Side-chain replacements in a nanobody against RaiA

The surface this nanobody covers on RaiA, a ribosome-associated translation inhibitor from Flavobacteriales, consists of the N-terminal strand, the loop after it and one face of the following helix. Effects on binding are inferred from modelled complexes, so structures and outcomes alike are computed rather than measured.

Target sequence: MQMQIHSIHFDADARLLEFVEHKVGKLNTFHDQIISCEVFLRVEKSDDRDNKVSEVKIHVPGADFFAKRKAPSFEAGIDEVVEAIRRQIRKQKTARLATA

Starting nanobody: DVQLVESGGGLVQPGGSLRLSCAASGRTSSVRVMGWFRQAPGKEREFIGAINLRRGLIYYALSEKGRFTISRDNSKNTLYLQMNSLRPEDTAVYYCAASRGNYRTKEEEANYWGQGTLVTVSS

Backbone model:
């Protein structure tokens, strides 16, 4: 799985990058054919405390999984995004088993 | 003990594309991260992105649209920067950098530098 991380309008430090790599990388344990993973971290120009946007797109053969969340921190947002994508993977896996 | 040599710079029209190369030689087994910086006239050196050579993770700090792509050739110990949809504001000297640390997003964290290659975007 090839992972790309993009930070937009801010400089991500090494600890954030390690957190993202670790958390998003765990998706590999739920889907064994992930080709690539794109992570987009963005600070929105907003007065809201939830101005950190985390997006993850997972590319597999023939499909993409995607989630986007706003949160007070990138770490919280990434946790929510990973869980959302995990649910999508599980639904696809369950559908495949029902048709086998 | 690590030498970095950039190539591929030159004059290109707005909207064009250019691929920069960085060949690494010497004691490269100690290098963990390779990346690209640029410095436009009168500006501070700007981090573009880097690749962790052990894990393959790529980090980009520069572009919102992904006009720049970092890749490497495992067989040639070469790092690439593919630049698409070039604009006059992309005119700069582009530097390859290498680090023994795990992640590098700042120029002071780089252990080795190339001499740079000039990219000029002009009609």
């Amino acid at each position: 799985m090839q992972m790309q991380i993009h930070s937009i309008h801010f400089d991500a430090d090494a600890r954030l990058l390690e957190f993202v790599e670790h958390k998003v990388g765990k998706l590999n344990t739920f889907h064994d054919q992930i080709i690539s993973c794109e992570v987009f971290l963005r600070v929105e120009k907003s007065d809201d405390r939830d101005n950190k946007v985390s997006e993850v797109k997972i590319h597999v053969p023939g499909a993409d999984f995607f989630a986007k969340r706003k949160a007070p921190s990138f770490e919280a947002g990434i946790d929510e995004v990973v869980e959302a994508i995990r649910r999508q993977i599980r639904k696809q896996k369950t559908a495949r088993l029902a048709t086998a | 003990d690590v030498q970095l040599v950039e190539s591929g710079g030159g004059l290109v029209q707005p909207g064009g594309s250019l691929r920069l190369s960085c060949a690494a030689s010497g004691r490269t087994s100690s290098v963990r991260v390779m990346g690209w910086f640029r410095q436009a006239p009168g500006k501070e050196r700007e981090f573009i992105g880097a690749i962790n050579l052990r894990r393959g993770l790529i980090y980009y700090a520069l572009s919102e649209k992904g006009r720049f792509t970092i890749s490497r050739d495992n067989s040639k110990n070469t790092l690439y920067l593919q630049m698409n949809s070039l604009r006059p504001e992309d005119t700069a000297v582009y530097y390859c950098a290498a680090s023994r640390g795990n992640y590098r997003t700042k120029e002071e964290e780089a252990n080795y530098w190339g001499q740079g290659t000039l990219v000029t975007v002009s009609s």

Numbering is sequential along each chain, with no antibody scheme. In the starting model, binder Ile58 (CDR2) and Tyr60 (framework) pair their backbones with the target strand, beside Leu57 and Tyr59 of CDR2. Binder Arg55 (CDR2) forms a salt bridge with target Glu21, and binder Tyr103 (CDR3) lies against the helix. Each step makes replacements in the current lead, the best binder so far, which at first is the starting design.

Problem: Would Ile58 to His with Tyr59 to Leu bind more weakly than the current lead, or more strongly?

Solution: Far more weakly, by prediction. Ile58 rests against target Gln4, while Tyr59 touches target Ile5, Ser7, Ala12 and Leu17 and hydrogen-bonds to Ser7 and the Ala12 backbone. The variant cannot be placed reliably on the target, and neither replacement can be blamed alone.

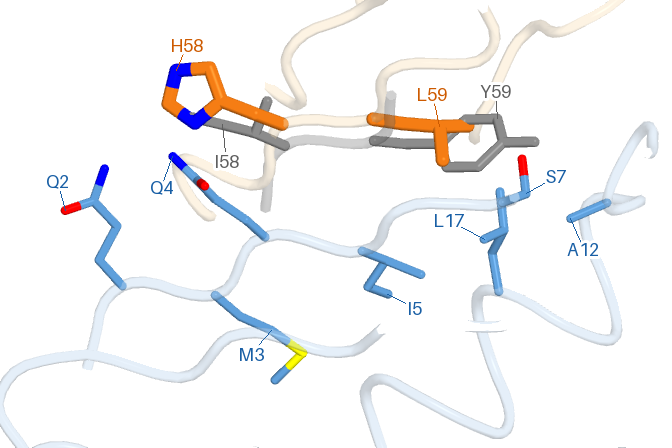
Binder Ile58 to His and Tyr59 to Leu, with old side chains gray, new ones orange and target residues, including Gln4, Ile5 and Leu17, blue. Only one of the repeated predictions is pictured each time, with dashes for its possible hydrogen bonds; a bond that most other predictions lack is treated as absent in the text.

Problem: Can I order Ile58 to Tyr without worrying about losing binding?

Solution: No, predicted binding drops. Ile58 makes backbone hydrogen bonds with target Met3 and Ile5, but with tyrosine the complex is uncertain. A compact, branched side chain may suit this strand pairing better than a large ring.

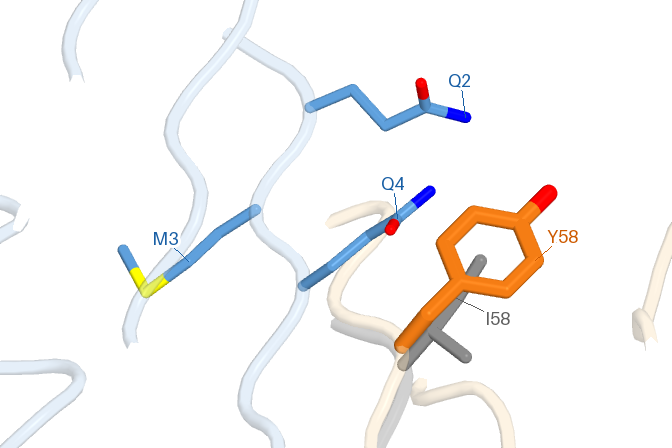
Ile58 to Tyr beside target Gln2, Met3 and Gln4.

Problem: Is Tyr59 to Val expected to increase affinity?

Solution: No; little change is expected, and the lead keeps tyrosine. The small valine retains only the contact with target Leu17 and gives up both hydrogen bonds. The contacts do not explain why this costs so little.

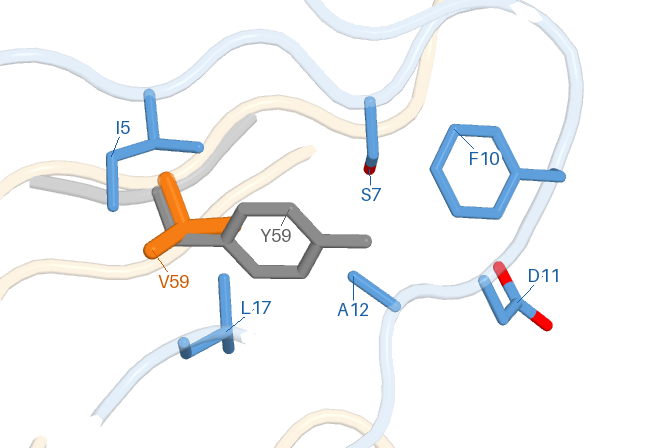
Tyr59 to Val among target Ile5, Ser7, Ala12 and Leu17.

Problem: Does Asn102 to Gln improve complementarity at the interface?

Solution: No, modelled binding is about the same, and the replacement is not kept. This CDR3 asparagine grazes target Glu18, and the longer glutamine grazes target Ala14 instead. Binder Tyr103 gains packing against target Glu21, but exchanging amides at the rim seems to matter little.

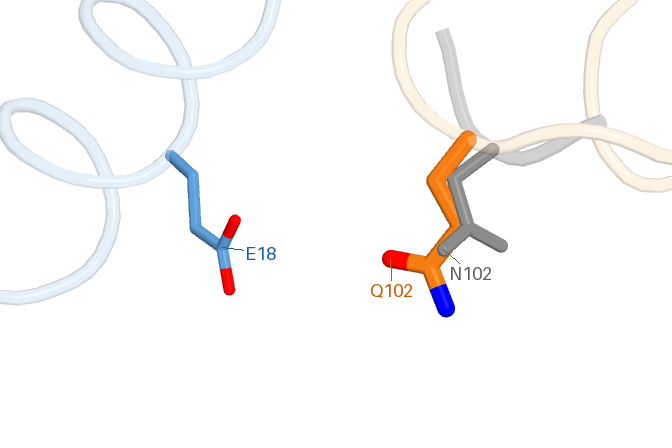
Asn102 to Gln near target Glu18.

Problem: Would Tyr59 to His with Tyr103 to Gln weaken binding or strengthen it?

Solution: Weaken it, the prediction says. Tyr103 lies on target Ala14, Leu17 and Glu18 and hydrogen-bonds to Glu21. With both tyrosines replaced by smaller polar residues, no dependable arrangement emerges, and their separate effects are unknown.

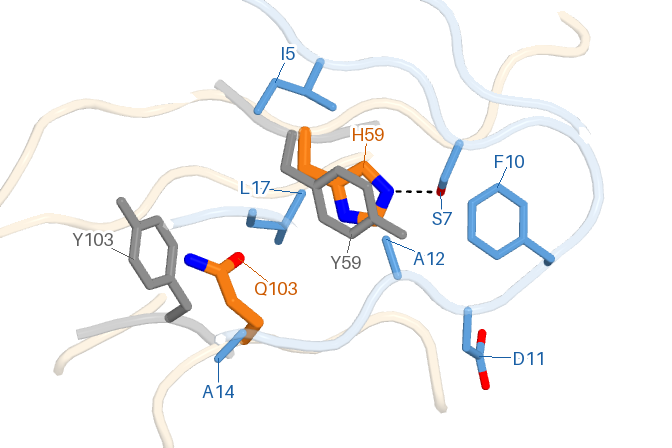
Tyr59 to His and Tyr103 to Gln with target Ser7, Ala12, Ala14 and Leu17.

Problem: Can I order Tyr59 to Val with Tyr103 to Arg and keep binding?

Solution: No, a large drop is predicted, with no trustworthy docking. Valine alone is tolerated at 59, which points to the arginine, either by itself or because both aromatic contacts with target Leu17 are now gone.

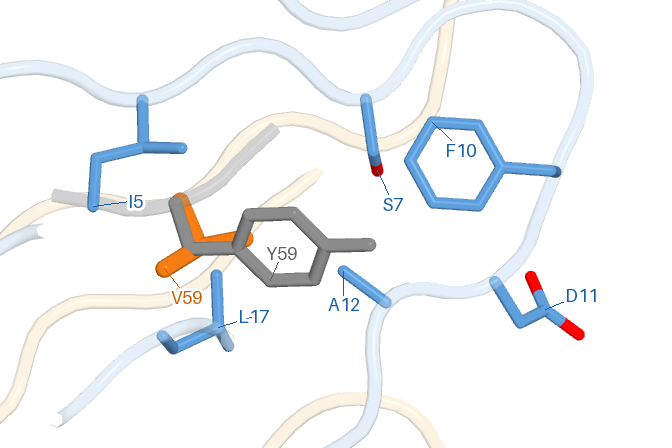
Tyr59 to Val facing target Ile5, Ala12 and Leu17.

Problem: Is Ile58 to Arg expected to raise affinity?

Solution: No; a decrease is expected. A long, charged side chain replaces the one resting on target Gln4, and the binder's position becomes uncertain. As with tyrosine, losing isoleucine's strand-favoring shape may contribute.

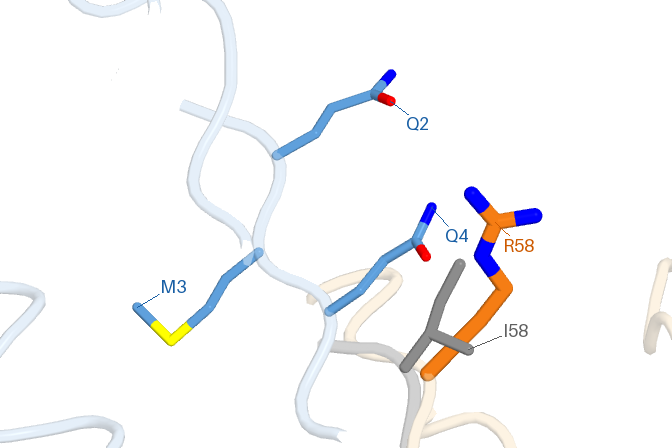
Ile58 to Arg alongside target Gln2, Met3 and Gln4.

Problem: Does Tyr103 to Leu improve the fit to the target?

Solution: No, computed binding worsens. Leucine is hydrophobic but cannot make tyrosine's hydrogen bond to target Glu21. The model is too uncertain to show whether that is the cause.

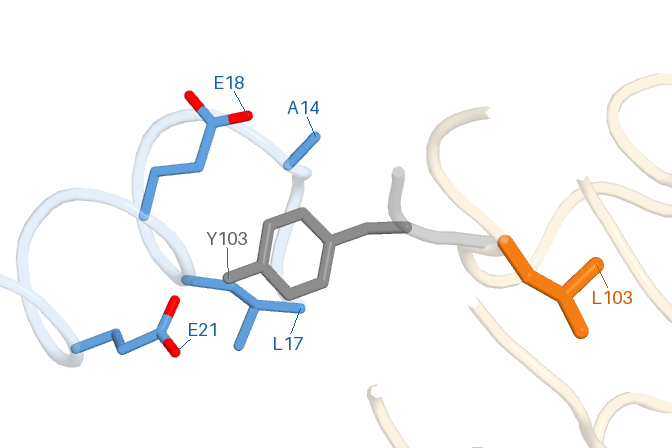
Tyr103 to Leu by target Ala14, Leu17, Glu18 and Glu21.

Problem: Would the Tyr103 to Lys variant bind less tightly than the current lead, or more?

Solution: Less tightly, as modelled. Lysine could in principle pair with target Glu18 or Glu21, both of which the tyrosine contacts, but no settled complex appears. A positive charge here is apparently not enough.

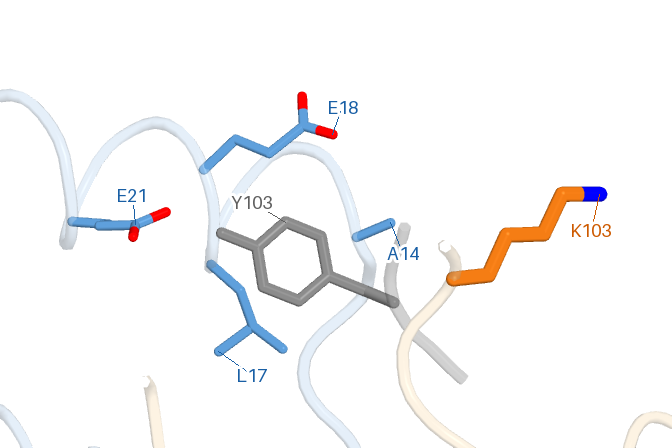
Tyr103 to Lys near target Leu17, Glu18 and Glu21.

Problem: Is Tyr59 to Met safe to order?

Solution: No, predicted binding falls sharply. Flexible methionine replaces the ring that bridges target Ile5, Ala12 and Leu17, and its own contacts cannot be trusted. Hydrophobicity alone seems insufficient here.

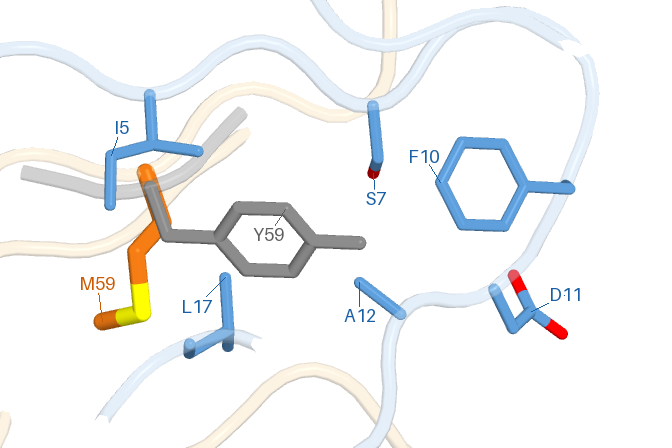
Tyr59 to Met among target Ile5, Ser7, Ala12 and Leu17.

Problem: Is Tyr59 to Phe expected to increase affinity?

Solution: No; a large decrease is expected, and the placement is unreliable. Phenylalanine lacks only the hydroxyl that bonds to target Ser7 and the Ala12 backbone. Valine manages without it, so perhaps a large side chain needs that polar tip beside the loop, while a small one stays clear.

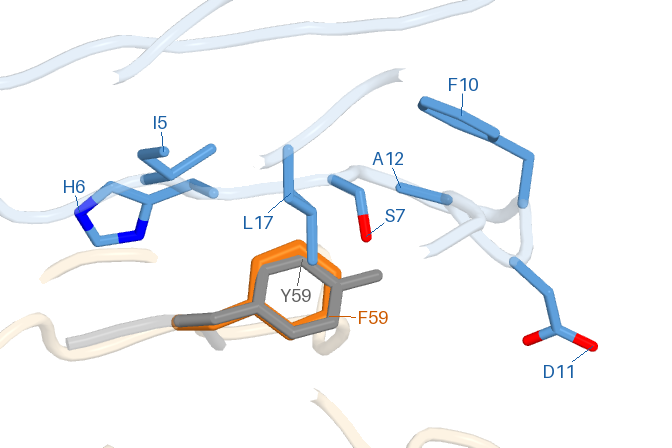
Tyr59 to Phe with target Ser7, Phe10, Asp11 and Ala12.

Problem: Does Tyr59 to Lys make the interface more complementary?

Solution: No, modelled binding is much worse, with no convincing complex. Tyrosine's neighbors include target Ile5 and Leu17, and burying a charge between them is plausibly costly.

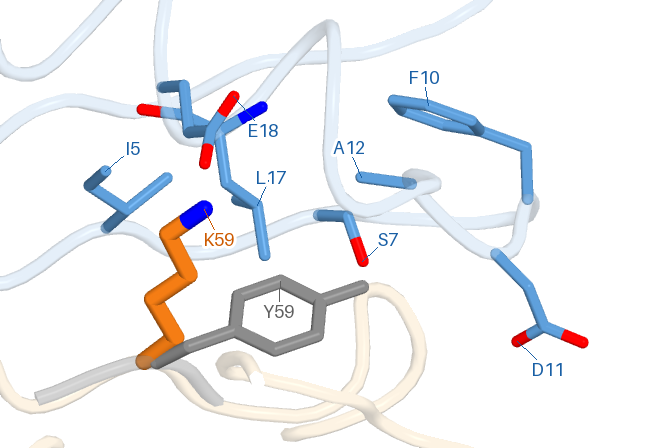
Tyr59 to Lys, with the variant laid onto the earlier design's pose, near target Ile5, Asp11 and Leu17.

Problem: Would Ile58 to Thr with Ser99 to Ala bind more weakly or more strongly?

Solution: More weakly, by prediction. Threonine keeps the backbone bonds to target Met3 and Ile5 but loses the Gln4 contact. Next door, binder Tyr59 loses its hold on target Ser7 and its bond to the Ala12 backbone. CDR3 position 99 has no lasting target contact before or after, so threonine is the likelier cause, though it is not tested alone.

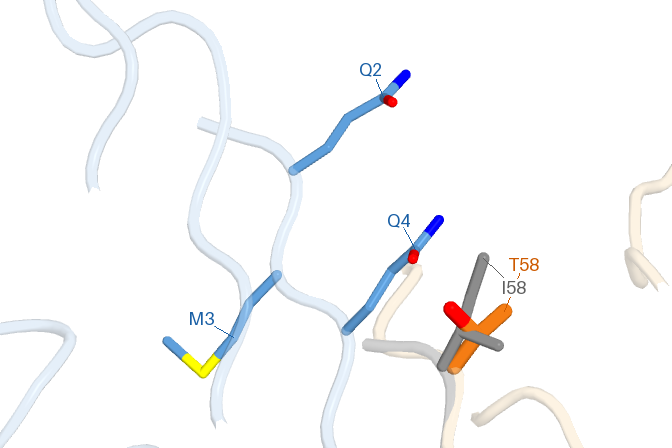
Ile58 to Thr beside target Gln2, Met3 and Gln4.

Problem: Can I order Arg32 to Tyr with Gly56 to Asn without losing binding?

Solution: Yes, binding is predicted to improve, and this pair becomes the current lead. Gly56 in CDR2 only brushes target Met3, whereas asparagine pairs with its backbone and leans on target Gln2, although binder Ile58 loses its contact with target Gln4. Position 32 in CDR1 makes no steady contact either way. Longer strand pairing may explain the gain, but the two replacements are not separated.

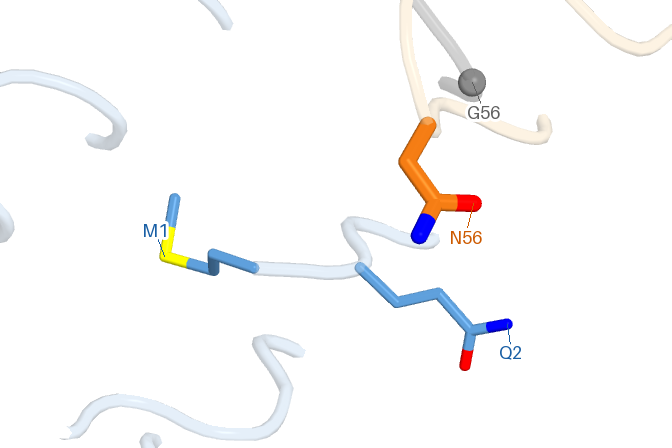
Gly56 to Asn next to target Met1 and Gln2.

Problem: Is Tyr103 to Asp expected to raise the affinity of this new lead?

Solution: Yes, an increase is expected, and the replacement is carried forward. In this lead Tyr103 rests on target Leu17 and Glu18, while aspartate makes no lasting contact. Instead, binder Arg104 and Lys106 gain salt bridges to target Glu18 and Asp11 respectively, and the binder's Tyr60 backbone gains a bond to target Ser7. The benefit looks indirect, perhaps a rearrangement of CDR3 that leucine and lysine do not achieve in the earlier lead.

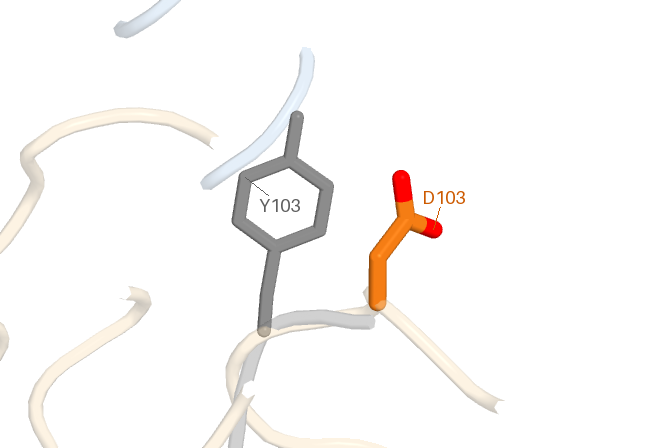
Tyr103 to Asp, with the old binder laid onto the new pose and no target residue close enough to draw.

Problem: Does Lys106 to Tyr improve complementarity?

Solution: No, computed binding worsens greatly. Tyrosine keeps lysine's contact with target Leu17 but loses the Asp11 salt bridge and a bond to the Ala12 backbone. Binder Asn56, Tyr59 and Tyr60 also lose hydrogen bonds, and extra packing of binder Arg104 against target Glu18 does not compensate.

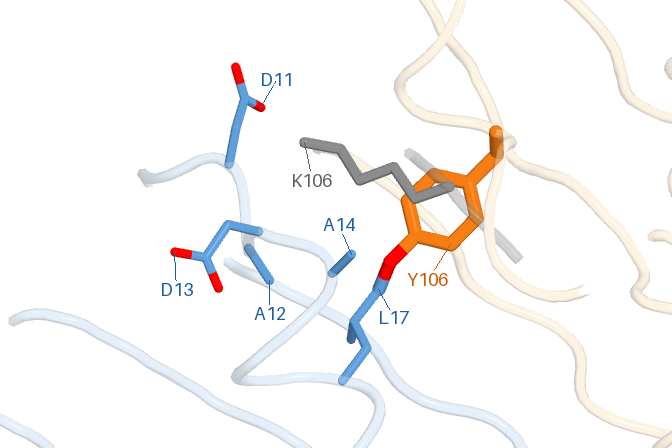
Lys106 to Tyr by target Asp11, Ala12 and Leu17.

Problem: Would Lys106 to Thr weaken the current lead's binding or strengthen it?

Solution: Weaken it greatly, as modelled. Short, neutral threonine keeps none of lysine's contacts. Bonds from binder Asn56, Tyr59 and Arg104 to target Met1, Asp11 and Glu18, respectively, also vanish. Both reach and positive charge probably matter at this acidic loop.

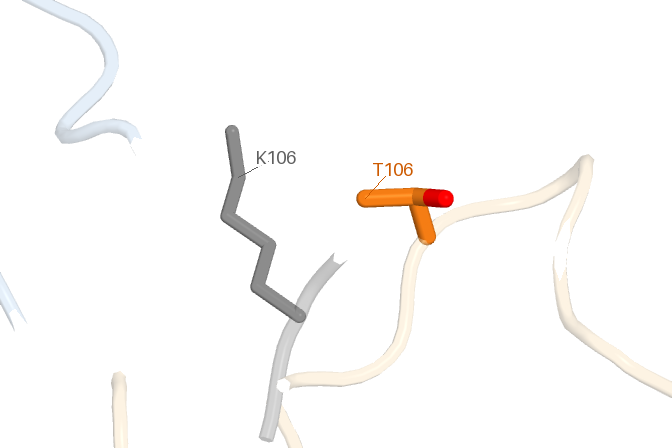
Lys106 to Thr, with the old binder laid onto the new pose and no target residue near enough to show.

Problem: Can I order Tyr59 to Phe with Lys106 to Tyr without risking binding?

Solution: No, a steep loss is predicted, and the complex is uncertain. In the lead, both side chains bond to target Asp11 and the Ala12 backbone, and the replacements remove the groups responsible. Each also fares badly alone.

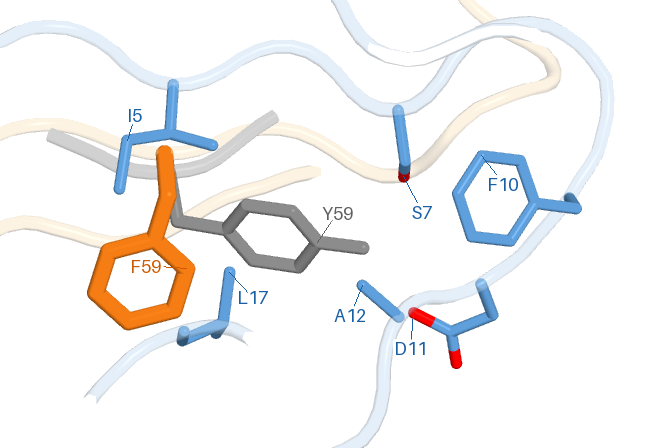
Tyr59 to Phe, with the variant laid onto the earlier design's pose, near target Ser7, Asp11 and Ala12.

The best design overall carries Arg32 to Tyr, Gly56 to Asn and Tyr103 to Asp. Its predicted binding is far better than the starting design's, and its interface is modelled with moderate confidence.

Final nanobody: DVQLVESGGGLVQPGGSLRLSCAASGRTSSVYVMGWFRQAPGKEREFIGAINLRRNLIYYALSEKGRFTISRDNSKNTLYLQMNSLRPEDTAVYYCAASRGNDRTKEEEANYWGQGTLVTVSS

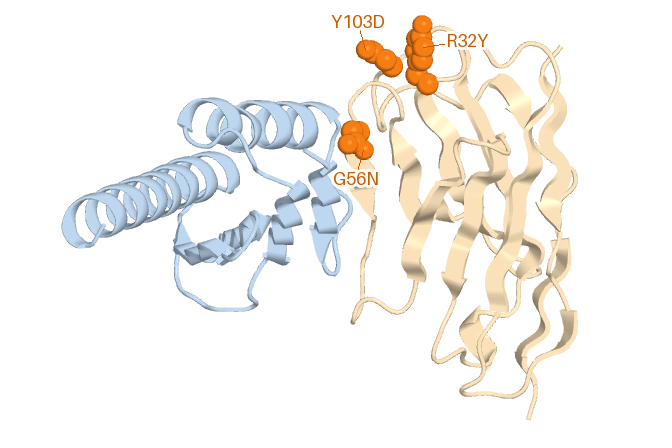
The whole final complex, with the target pale blue, the binder pale orange and side chains that differ from the start as orange spheres.

The predictions favor a binder that pairs its backbone along RaiA's first strand and into the loop, here through binder Asn56, Ile58, Tyr60, Leu62 and Ser63, with Leu57 covering target Met3 and Ile5. Isoleucine, which touches target Gln4 again in the final model, is preferred at 58 over tyrosine or arginine. Tyrosine at 59 links the target's strand, loop and helix. Valine is tolerated there in the starting design, but phenylalanine, methionine and lysine are best avoided.

Around this core, the models favor long, positive side chains facing the target's acids: binder Arg55 at target Glu21, Arg104 at Glu18 and Lys106 at Asp11. Position 103 does well as an aspartate that makes no steady contact, whereas leucine and lysine there set the starting design back. With that aspartate in place, the predictions favor keeping lysine at 106 and avoiding neutral substitutes such as tyrosine or threonine.